# Reading a Nanobody Interface on a Sel1 Repeat Family Protein

The target was a Sel1 repeat family protein from Opitutae, and the binder was a nanobody. Residues are numbered sequentially along each chain as shown.

Target sequence: MFEEGKGVLQDYKQAAKWYTKAAEQEWDQDKIGDFYLEGKGVPQSYVKAHMWYNIRAANGWSDGESKRDNVAKKMTSDQIAEAQRMALEMVEANPKLMRD

Starting nanobody sequence: QVQLQESGGGLVQAGGSLRLSCAASGGTGFSSSMGWFRQAPGKEREFVAASRRSGGTTYYADSVRGRFTISRDNAKNTVYLEMNSLKPEDTAVYYCAALLAIDSKNYPNPVPAFWGQGTQVTVSS

In silico complex, binder last:
């Protein structure tokens, strides 16, 4: 039985998992950033949102640049540095995230 | 983990030139943008120059534009800063830095992921 609220939350969790796999192909990196920004299907995290937007920005997408900088306004310098380290580590561990 | 090693600092007379080098090593950061910051005594660390890994786009602080040239050798994971027409105001500790992306939205205030130890540049009058 599909319950109101539970079904919506489950749909977001499935979408987040699906977009995480798709983000490894670069196409939906901003979408998974949005899920972390809003806490949809994943625990809310500005650090992880910034990381995914930054990966998209590094692939040359101006919407990734804008979203990265907007979320950075809500973060401390230490949080931004952490997000930058996570982005570099993520790209090293999965080169498919990068167009080049 | 990424390690950044600067070299090439030293003492030079005003109007002179120096070339700084920064070699990156370790398990991450080699496909990153790399650049240079500097910190003069009693002042905050400030952006100097950076080079994107892809596309070759470069960025410069207004105070060094036309005098400094950044370049990189991706095969060696090394970035260079050619500093010409040096002024006493260029005296500072110069730090190599790495971050994933530098672009028009975060220039000139990017926040790096990794820093080198710094190399002293002293320009005497």
């Amino acid at each position: 039985m599909f319950e109101e609220g539970k079904g919506v939350l489950q749909d977001y969790k499935q979408a987040a998992k699906w977009y995480t796999k798709a983000a490894e192909q670069e196409w939906d990196q901003d979408k998974i950033g949005d899920f972390y920004l809003e806490g949809k299907g994943v625990p809310q995290s500005y650090v992880k949102a910034h990381m995914w937007y930054n990966i998209r920005a590094a692939n040359g997408w101006s919407d990734g640049e804008s979203k990265r900088d907007n979320v950075a306004k809500k973060m401390t310098s230490d949080q931004i540095a952490e997000a930058q380290r996570m982005a570099l580590e993520m790209v090293e561990a999965n080169p498919k995230l990068m167009r080049d | 983990q990424v390690q950044l090693q600067e070299s090439g600092g030293g003492l030079v007379q005003a109007g002179g030139s120096l070339r700084l080098s920064c070699a990156a090593s370790g398990g991450t950061g080699f496909s990153s943008s790399m650049g240079w910051f500097r910190q003069a005594p009693g002042k905050e660390r400030e952006f100097v120059a950076a080079s994107r890994r892809s596309g070759g786009t470069t960025y410069y602080a207004d105070s060094v534009r036309g005098r400094f040239t950044i370049s990189r050798d991706n095969a060696k994971n090394t970035v260079y800063l050619e500093m010409n027409s040096l002024k006493p105001e260029d005296t500072a500790v110069y730090y190599c830095a790495a971050l994933l992306a530098i672009d028009s939205k975060n220039y000139p205030n990017p926040v790096p992921a990794f820093w080198g130890q710094g190399t002293q540049v002293t320009v005497s009058s």

The structures were predicted, and the binding outcomes were computed from those predicted interfaces; nothing here was measured.

## The two ends of CDR3

Round 1 made the mutation F114L near the end of CDR3. In the starting design, the first incumbent, the binder's Phe114 lay against the target's Arg85 and Leu88. The mutant was much less likely to bind, by the model, and the incumbent stayed. No trustworthy placement of the variant emerged, so its contacts could not be read. Leucine is also hydrophobic, but it lacks the aromatic ring, which was probably what mattered against Arg85 and Leu88.

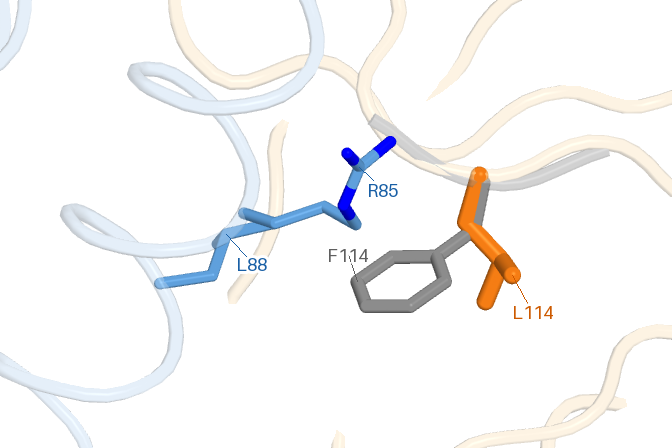
F114L, with the old side chain in gray, the new one in orange and the target's Arg85 and Leu88 in blue; the variant is laid onto the earlier design's pose. Dashes in these pictures mark polar contacts in a single prediction; the text follows the consensus of the predictions, so the two can differ.

Round 2 paired L99F with A113M, one at each end of CDR3. The binder's Leu99 only grazed the target's Gln84 and Leu88, while its Ala113 rested on Gln84 and Arg85. Together the mutations were predicted to weaken binding severely, and the incumbent was kept. Again the model settled on no clear pose. Both new side chains were larger, so crowding is a plausible cause, but the pair cannot show which one did the harm.

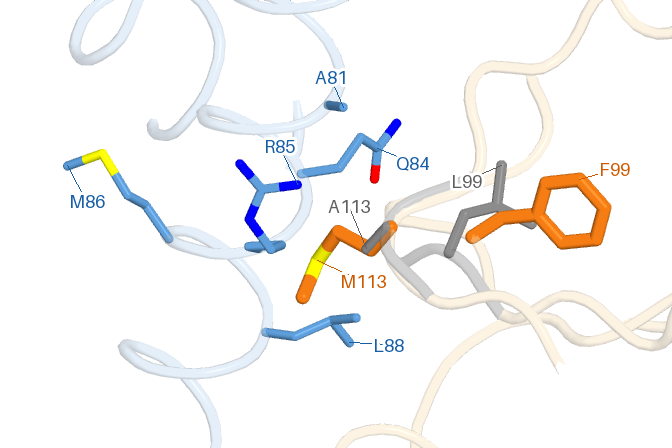
L99F and A113M near the target's Gln84, Arg85 and Leu88, laid onto the earlier design's pose.

## CDR1 and the end of CDR3

Round 3 turned to CDR1 with S32A. The binder's Ser32 had only a marginal contact with the target's Leu88. The modelled interface improved, and S32A was carried forward into a new incumbent. Ala32 touched Leu88 just as lightly, so the contacts barely changed. One likely reason is that alanine no longer placed a polar hydroxyl beside a hydrophobic leucine.

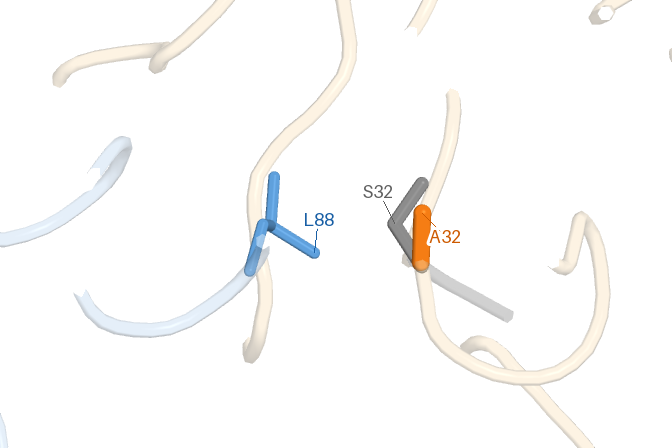
S32A beside the target's Leu88.

Round 4 returned to position 113 with A113G. Ala113 still sat on the target's Gln84 and Arg85. This mutation was predicted to strengthen binding, and it joined S32A in the incumbent. Gly113 made only slight contact with Ala81, Gln84 and Arg85, so added contact cannot explain the gain. Glycine's small size may have eased the fit of this part of the loop.

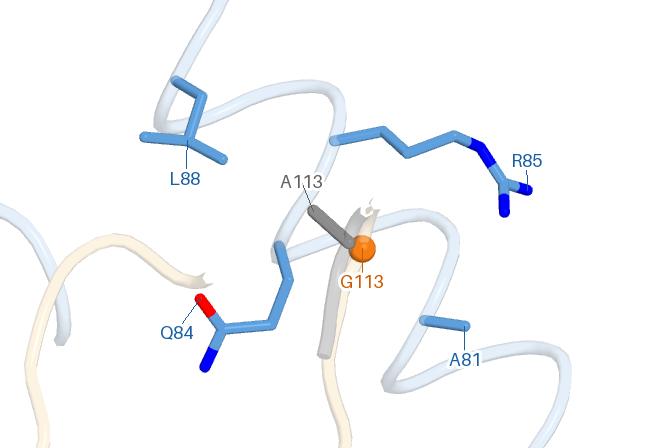
A113G near the target's Ala81, Gln84, Arg85 and Leu88.

## The edge of CDR1, and position 100

Round 5 combined G27A and S31K, both in CDR1. The binder's Gly27 skimmed the target's Glu92, and its Ser31 skimmed Val91. The pair was expected neither to help nor to hurt, and the incumbent was retained. Yet contacts had grown: Ala27 now rested on Glu92, Lys31 reached Val91 and Met98, and the binder's Lys105 gained a hydrogen bond to the target's Ser66. Extra contact at this edge evidently did not guarantee a better prediction.

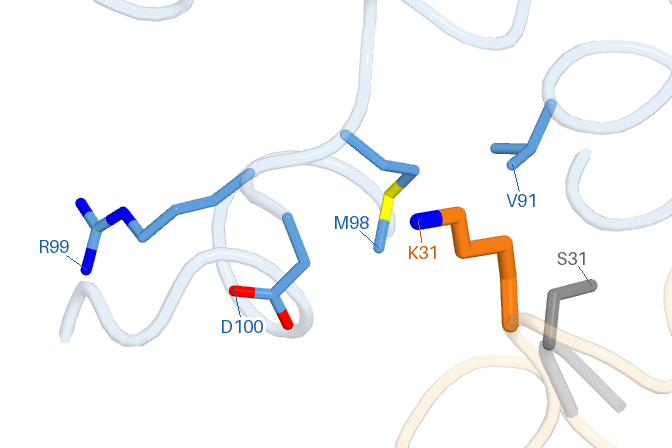
The S31K side of the G27A and S31K pair, with the target's Val91, Met98, Arg99 and Asp100.

Round 6 joined T28S in CDR1 to L100I in CDR3. Thr28 made only light contact with the target's Glu92. Leu100 was far more engaged, lying among the target's Asn54, Ile55, Ala58, Ala87, Leu88 and Val91, while its backbone hydrogen-bonded to Gln84. The double mutant was predicted to bind far more weakly, so neither mutation was kept. It had no dependable pose. Isoleucine is as hydrophobic as leucine but branches differently, and may have fitted less well; T28S, however, cannot be excluded as the cause.

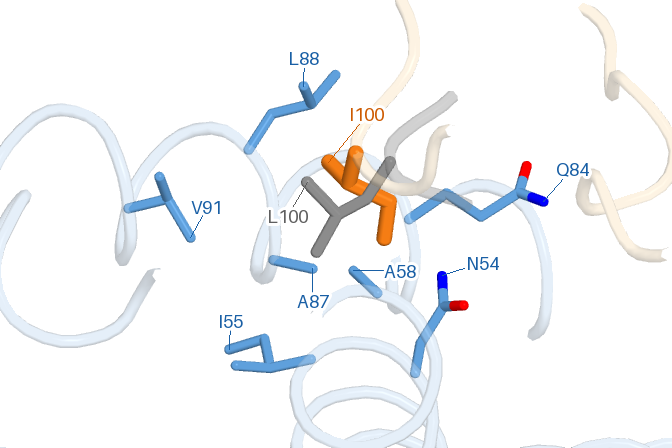
L100I among the target's Asn54, Ile55, Ala58, Gln84, Ala87, Leu88 and Val91.

## The middle of CDR3

Round 7 introduced D103S and N106S. The binder's Asp103 formed a salt bridge with the target's Arg68, although it also lay close to Glu65, which carries the same negative charge. Asn106 packed against Arg68 too. The modelled interface deteriorated, and the incumbent stood. Ser103 still met Glu65, but Ser106 only brushed Arg68 and Asp69, and Lys105 lost its contacts with Glu65 and Asp69. Two new backbone hydrogen bonds from Ala101, to Asn54 and Arg68, did not make up for this. Loss of the salt bridge is a likely factor, though the shares of the two mutations could not be separated.

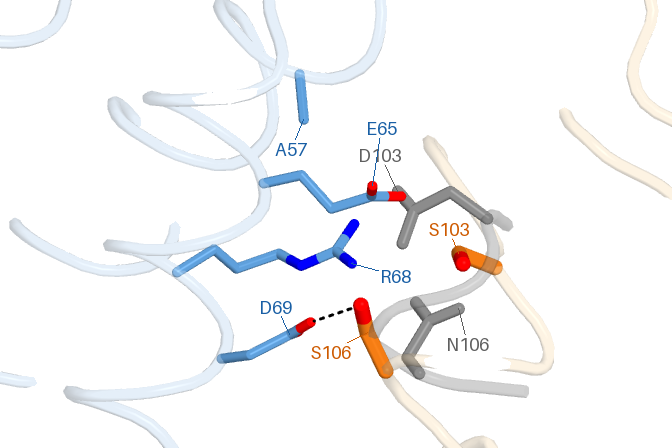
D103S and N106S near the target's Ala57, Glu65, Arg68 and Asp69.

Round 8 tested V111G. The binder's Val111 packed against the target's Ile80 and Ala81. The change was expected to hurt badly and was dropped, with no reliable pose to examine. Glycine has no side chain to offer these hydrophobic neighbors, which probably explains the loss.

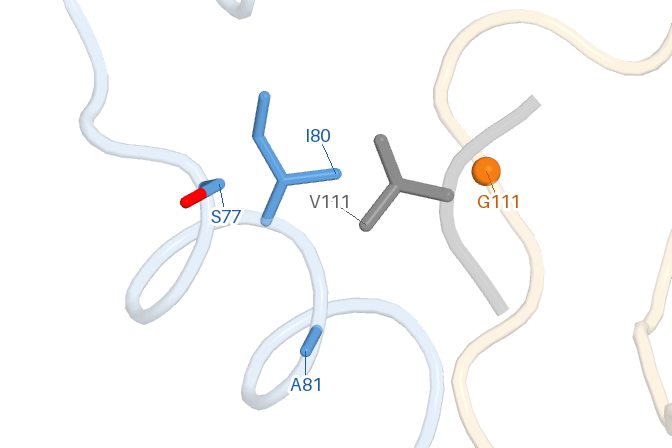
V111G beside the target's Ser77, Ile80 and Ala81.

## Positions 31, 100 and 101

Round 9 paired S31H in CDR1 with A101Y in CDR3. Ser31 scarcely met the target's Val91, whereas Ala101 already sat against Ala57 and Ala58. The double mutant was more likely to bind, by the model, and both mutations entered the incumbent. His31 now packed on Met98, while Tyr101 kept the same two alanine neighbors. The new Met98 contact may have contributed, but the pair leaves the credit unassigned.

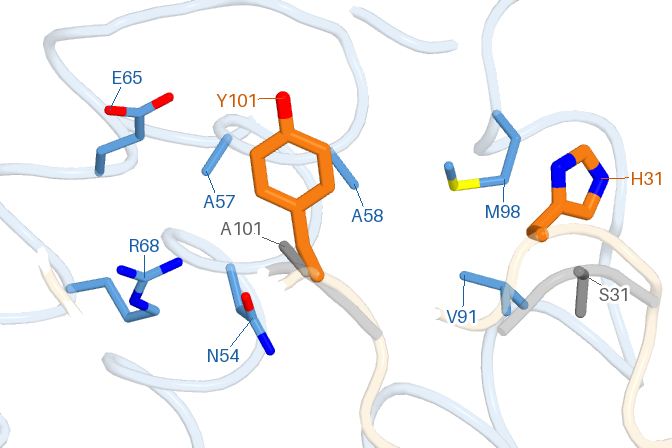
S31H and A101Y, with the target's Ala57, Ala58, Val91 and Met98 among the residues drawn.

Round 10 changed position 100 alone, with L100Q. Leu100 still held its broad hydrophobic contacts and its backbone hydrogen bond to the target's Gln84. The glutamine variant was predicted to bind much more weakly, and the incumbent remained. Its pose was too uncertain to interpret. Glutamine is close to leucine in size but polar, so it was probably a poor match for a largely nonpolar surface.

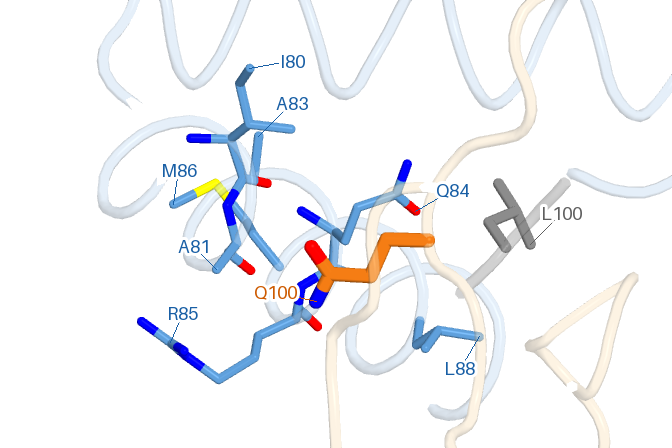
L100Q near the target's Ile80, Gln84 and Leu88, laid onto the earlier design's pose.

Round 11 placed a large aromatic residue at the CDR1 edge with G27Y. Gly27 had no more than a light touch on the target's Glu92. Predicted binding was essentially unchanged, so the incumbent stayed. Tyr27 did pack on both Leu88 and Glu92, but as in Round 5, more contact here brought no clear benefit.

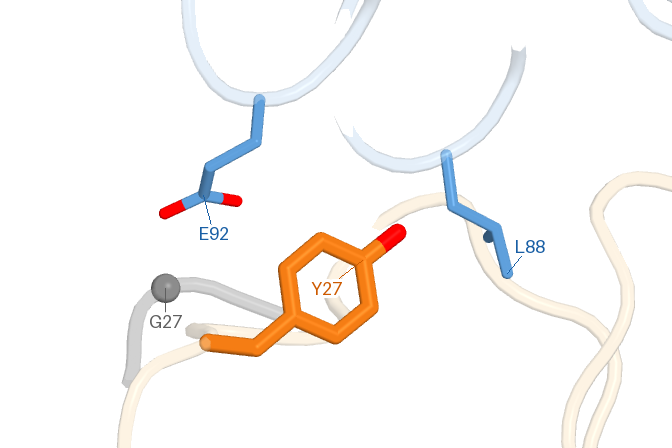
G27Y beside the target's Leu88 and Glu92.

## Position 112 and the CDR1 edge

Round 12 made P112F. The binder's Pro112 was at the margin of the interface, just reaching the target's Ala81 and Gln84. The mutation was predicted to weaken binding drastically, and it was rejected. Phe112 kept only a faint contact with Ala81, and Lys105 lost its packing on Glu65. These small differences do not explain so large a drop.

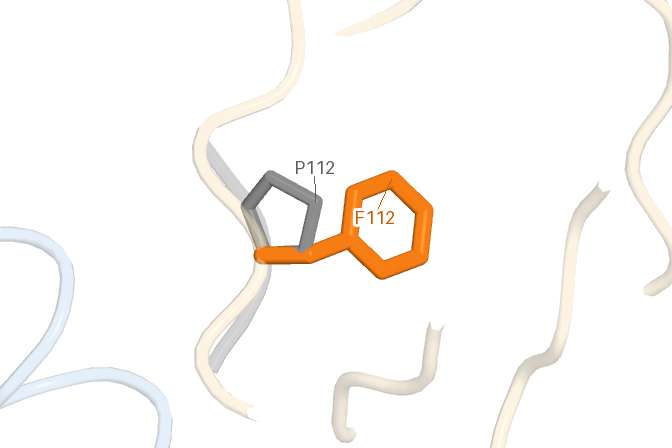
P112F, where no target residue is close enough to be drawn.

Round 13 combined G27N and H31I. Gly27 barely met the target's Glu92, while His31 packed on Met98. The pair was much less likely to bind, by the model, and the incumbent was unchanged. Without a confident placement, the contacts offered no explanation, and the effects of the two mutations could not be told apart.

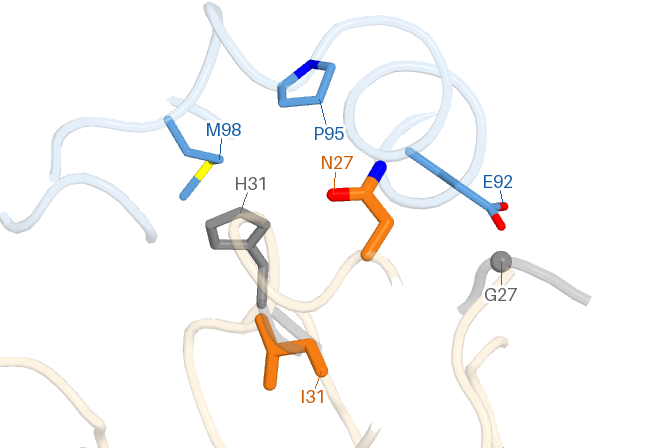
G27N and H31I near the target's Glu92, Pro95 and Met98.

## Positions 99 to 103

Round 14 made Y101V. The binder's Tyr101 packed on the target's Ala57 and Ala58. The mutation was predicted to make no real difference, and the incumbent kept its tyrosine. Val101 packed on the same two alanines, which suggests that a hydrophobic side chain could serve here without an aromatic ring.

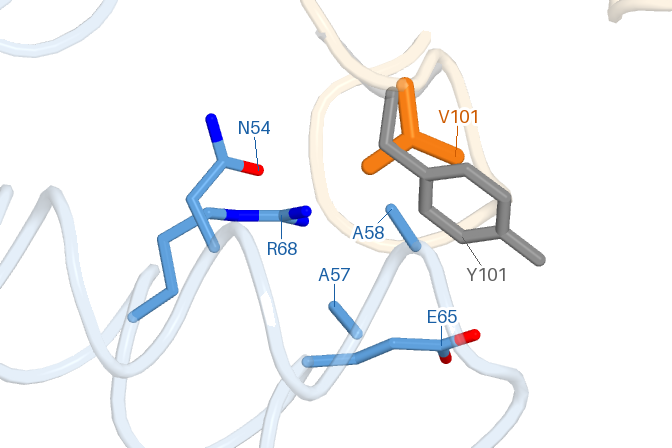
Y101V near the target's Asn54, Ala57, Ala58, Glu65 and Arg68.

Round 15 made D103V, changing position 103 without touching 106. Asp103 still paired with the target's Arg68 and lay near Glu65. The variant was predicted to bind more weakly and was set aside. Val103 packed on Glu65, and Tyr101 gained a backbone hydrogen bond to Arg68, but Lys105 lost its contacts with Glu65 and Asp69. Uncharged valine could not replace the salt bridge, the likeliest reason for the decline.

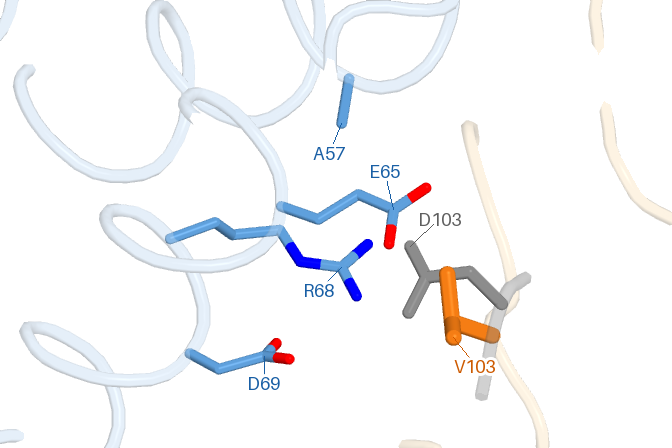
D103V near the target's Ala57, Glu65, Arg68 and Asp69.

Round 16 put a negative charge at position 100 with L100E. Leu100 was still surrounded mainly by the target's hydrophobic residues. The modelled interface deteriorated sharply, and leucine was retained. No clear pose was found. A charged side chain was probably ill suited to such nonpolar surroundings.

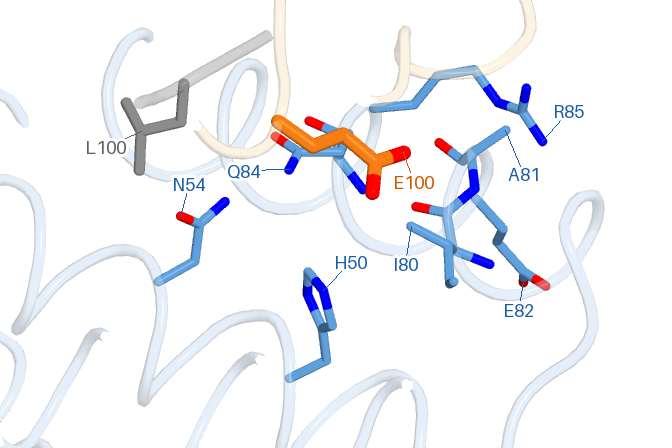
L100E near the target's Asn54, Ile80, Gln84 and Arg85, laid onto the earlier design's pose.

Round 17 made L99A. In this incumbent, the binder's Leu99 packed on the target's Gln84. The mutation was expected to hurt greatly and was not adopted. Ala99 still packed on Gln84, and Ala32 and Tyr101 even gained contacts, but Asp103 and Lys105 lost their packing on Glu65, and Lys105 also left Asp69. Lost hydrophobic bulk may have played a part, though the contacts do not fully account for the size of the fall.

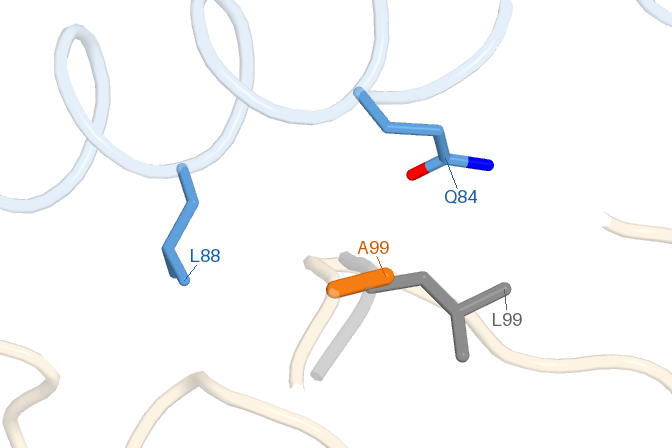
L99A beside the target's Gln84 and Leu88.

Round 18 made D103F. Asp103 had kept its salt bridge to the target's Arg68 and its place by Glu65. The aromatic variant was less likely to bind, by the model, and the incumbent held. Phe103 packed on Asp69 and Tyr101 gained a backbone hydrogen bond to Arg68, but Lys105 again lost Glu65 and Asp69. As with valine, the missing negative charge is the probable reason.

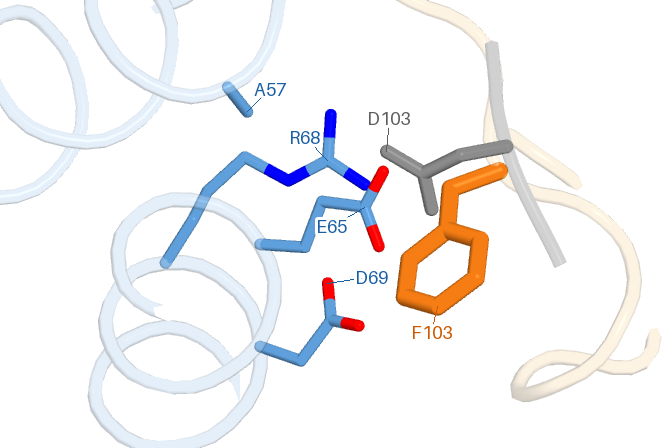
D103F near the target's Ala57, Glu65, Arg68 and Asp69.

The incumbent from Round 9 was therefore the best design overall. It carried S31H, S32A, A101Y and A113G, and was predicted to bind far more tightly than the starting nanobody.

Final nanobody sequence: QVQLQESGGGLVQAGGSLRLSCAASGGTGFHASMGWFRQAPGKEREFVAASRRSGGTTYYADSVRGRFTISRDNAKNTVYLEMNSLKPEDTAVYYCAALLYIDSKNYPNPVPGFWGQGTQVTVSS

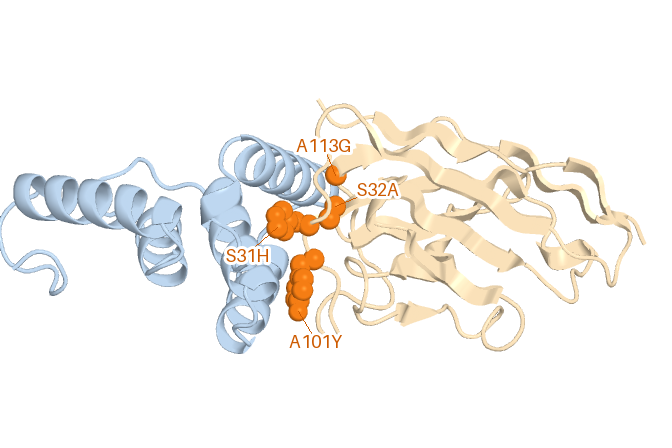
The whole final complex, with the target in pale blue, the binder in pale orange and the side chains that differ from the start as orange spheres.

## What this target wants from a binder

The predictions favored a CDR3 with a hydrophobic core and a charged flank. Leu100 was central, facing the target's Ile55, Ala58, Ala87, Leu88 and Val91; polar or charged replacements should be avoided, while isoleucine remains doubtful because it was tried only alongside T28S. Val111 appeared to supply needed bulk against Ile80 and Ala81, and Phe114 was favored over leucine by Arg85 and Leu88, probably for its aromatic ring. Leu99 was best left alone: alanine was costly, and phenylalanine failed in a pair.

On the flank, position 103 seemed to call for a negative charge to meet Arg68, despite nearby Glu65. Serine, valine and phenylalanine all fared worse there, though serine came with N106S. Lys105 lay by the acidic Glu65 and Asp69, but was never itself mutated.

Small residues were favored at positions 32 and 113, and Pro112 was best kept. Position 101 accepted tyrosine or valine. His31 arrived with a gain shared with Tyr101, so its own value is unproven, and larger residues at position 27 earned no clear advantage. The broader lesson from these predictions is to protect the hydrophobic core and the Arg68 salt bridge first, and not to assume that added contacts at the edge will improve predicted binding.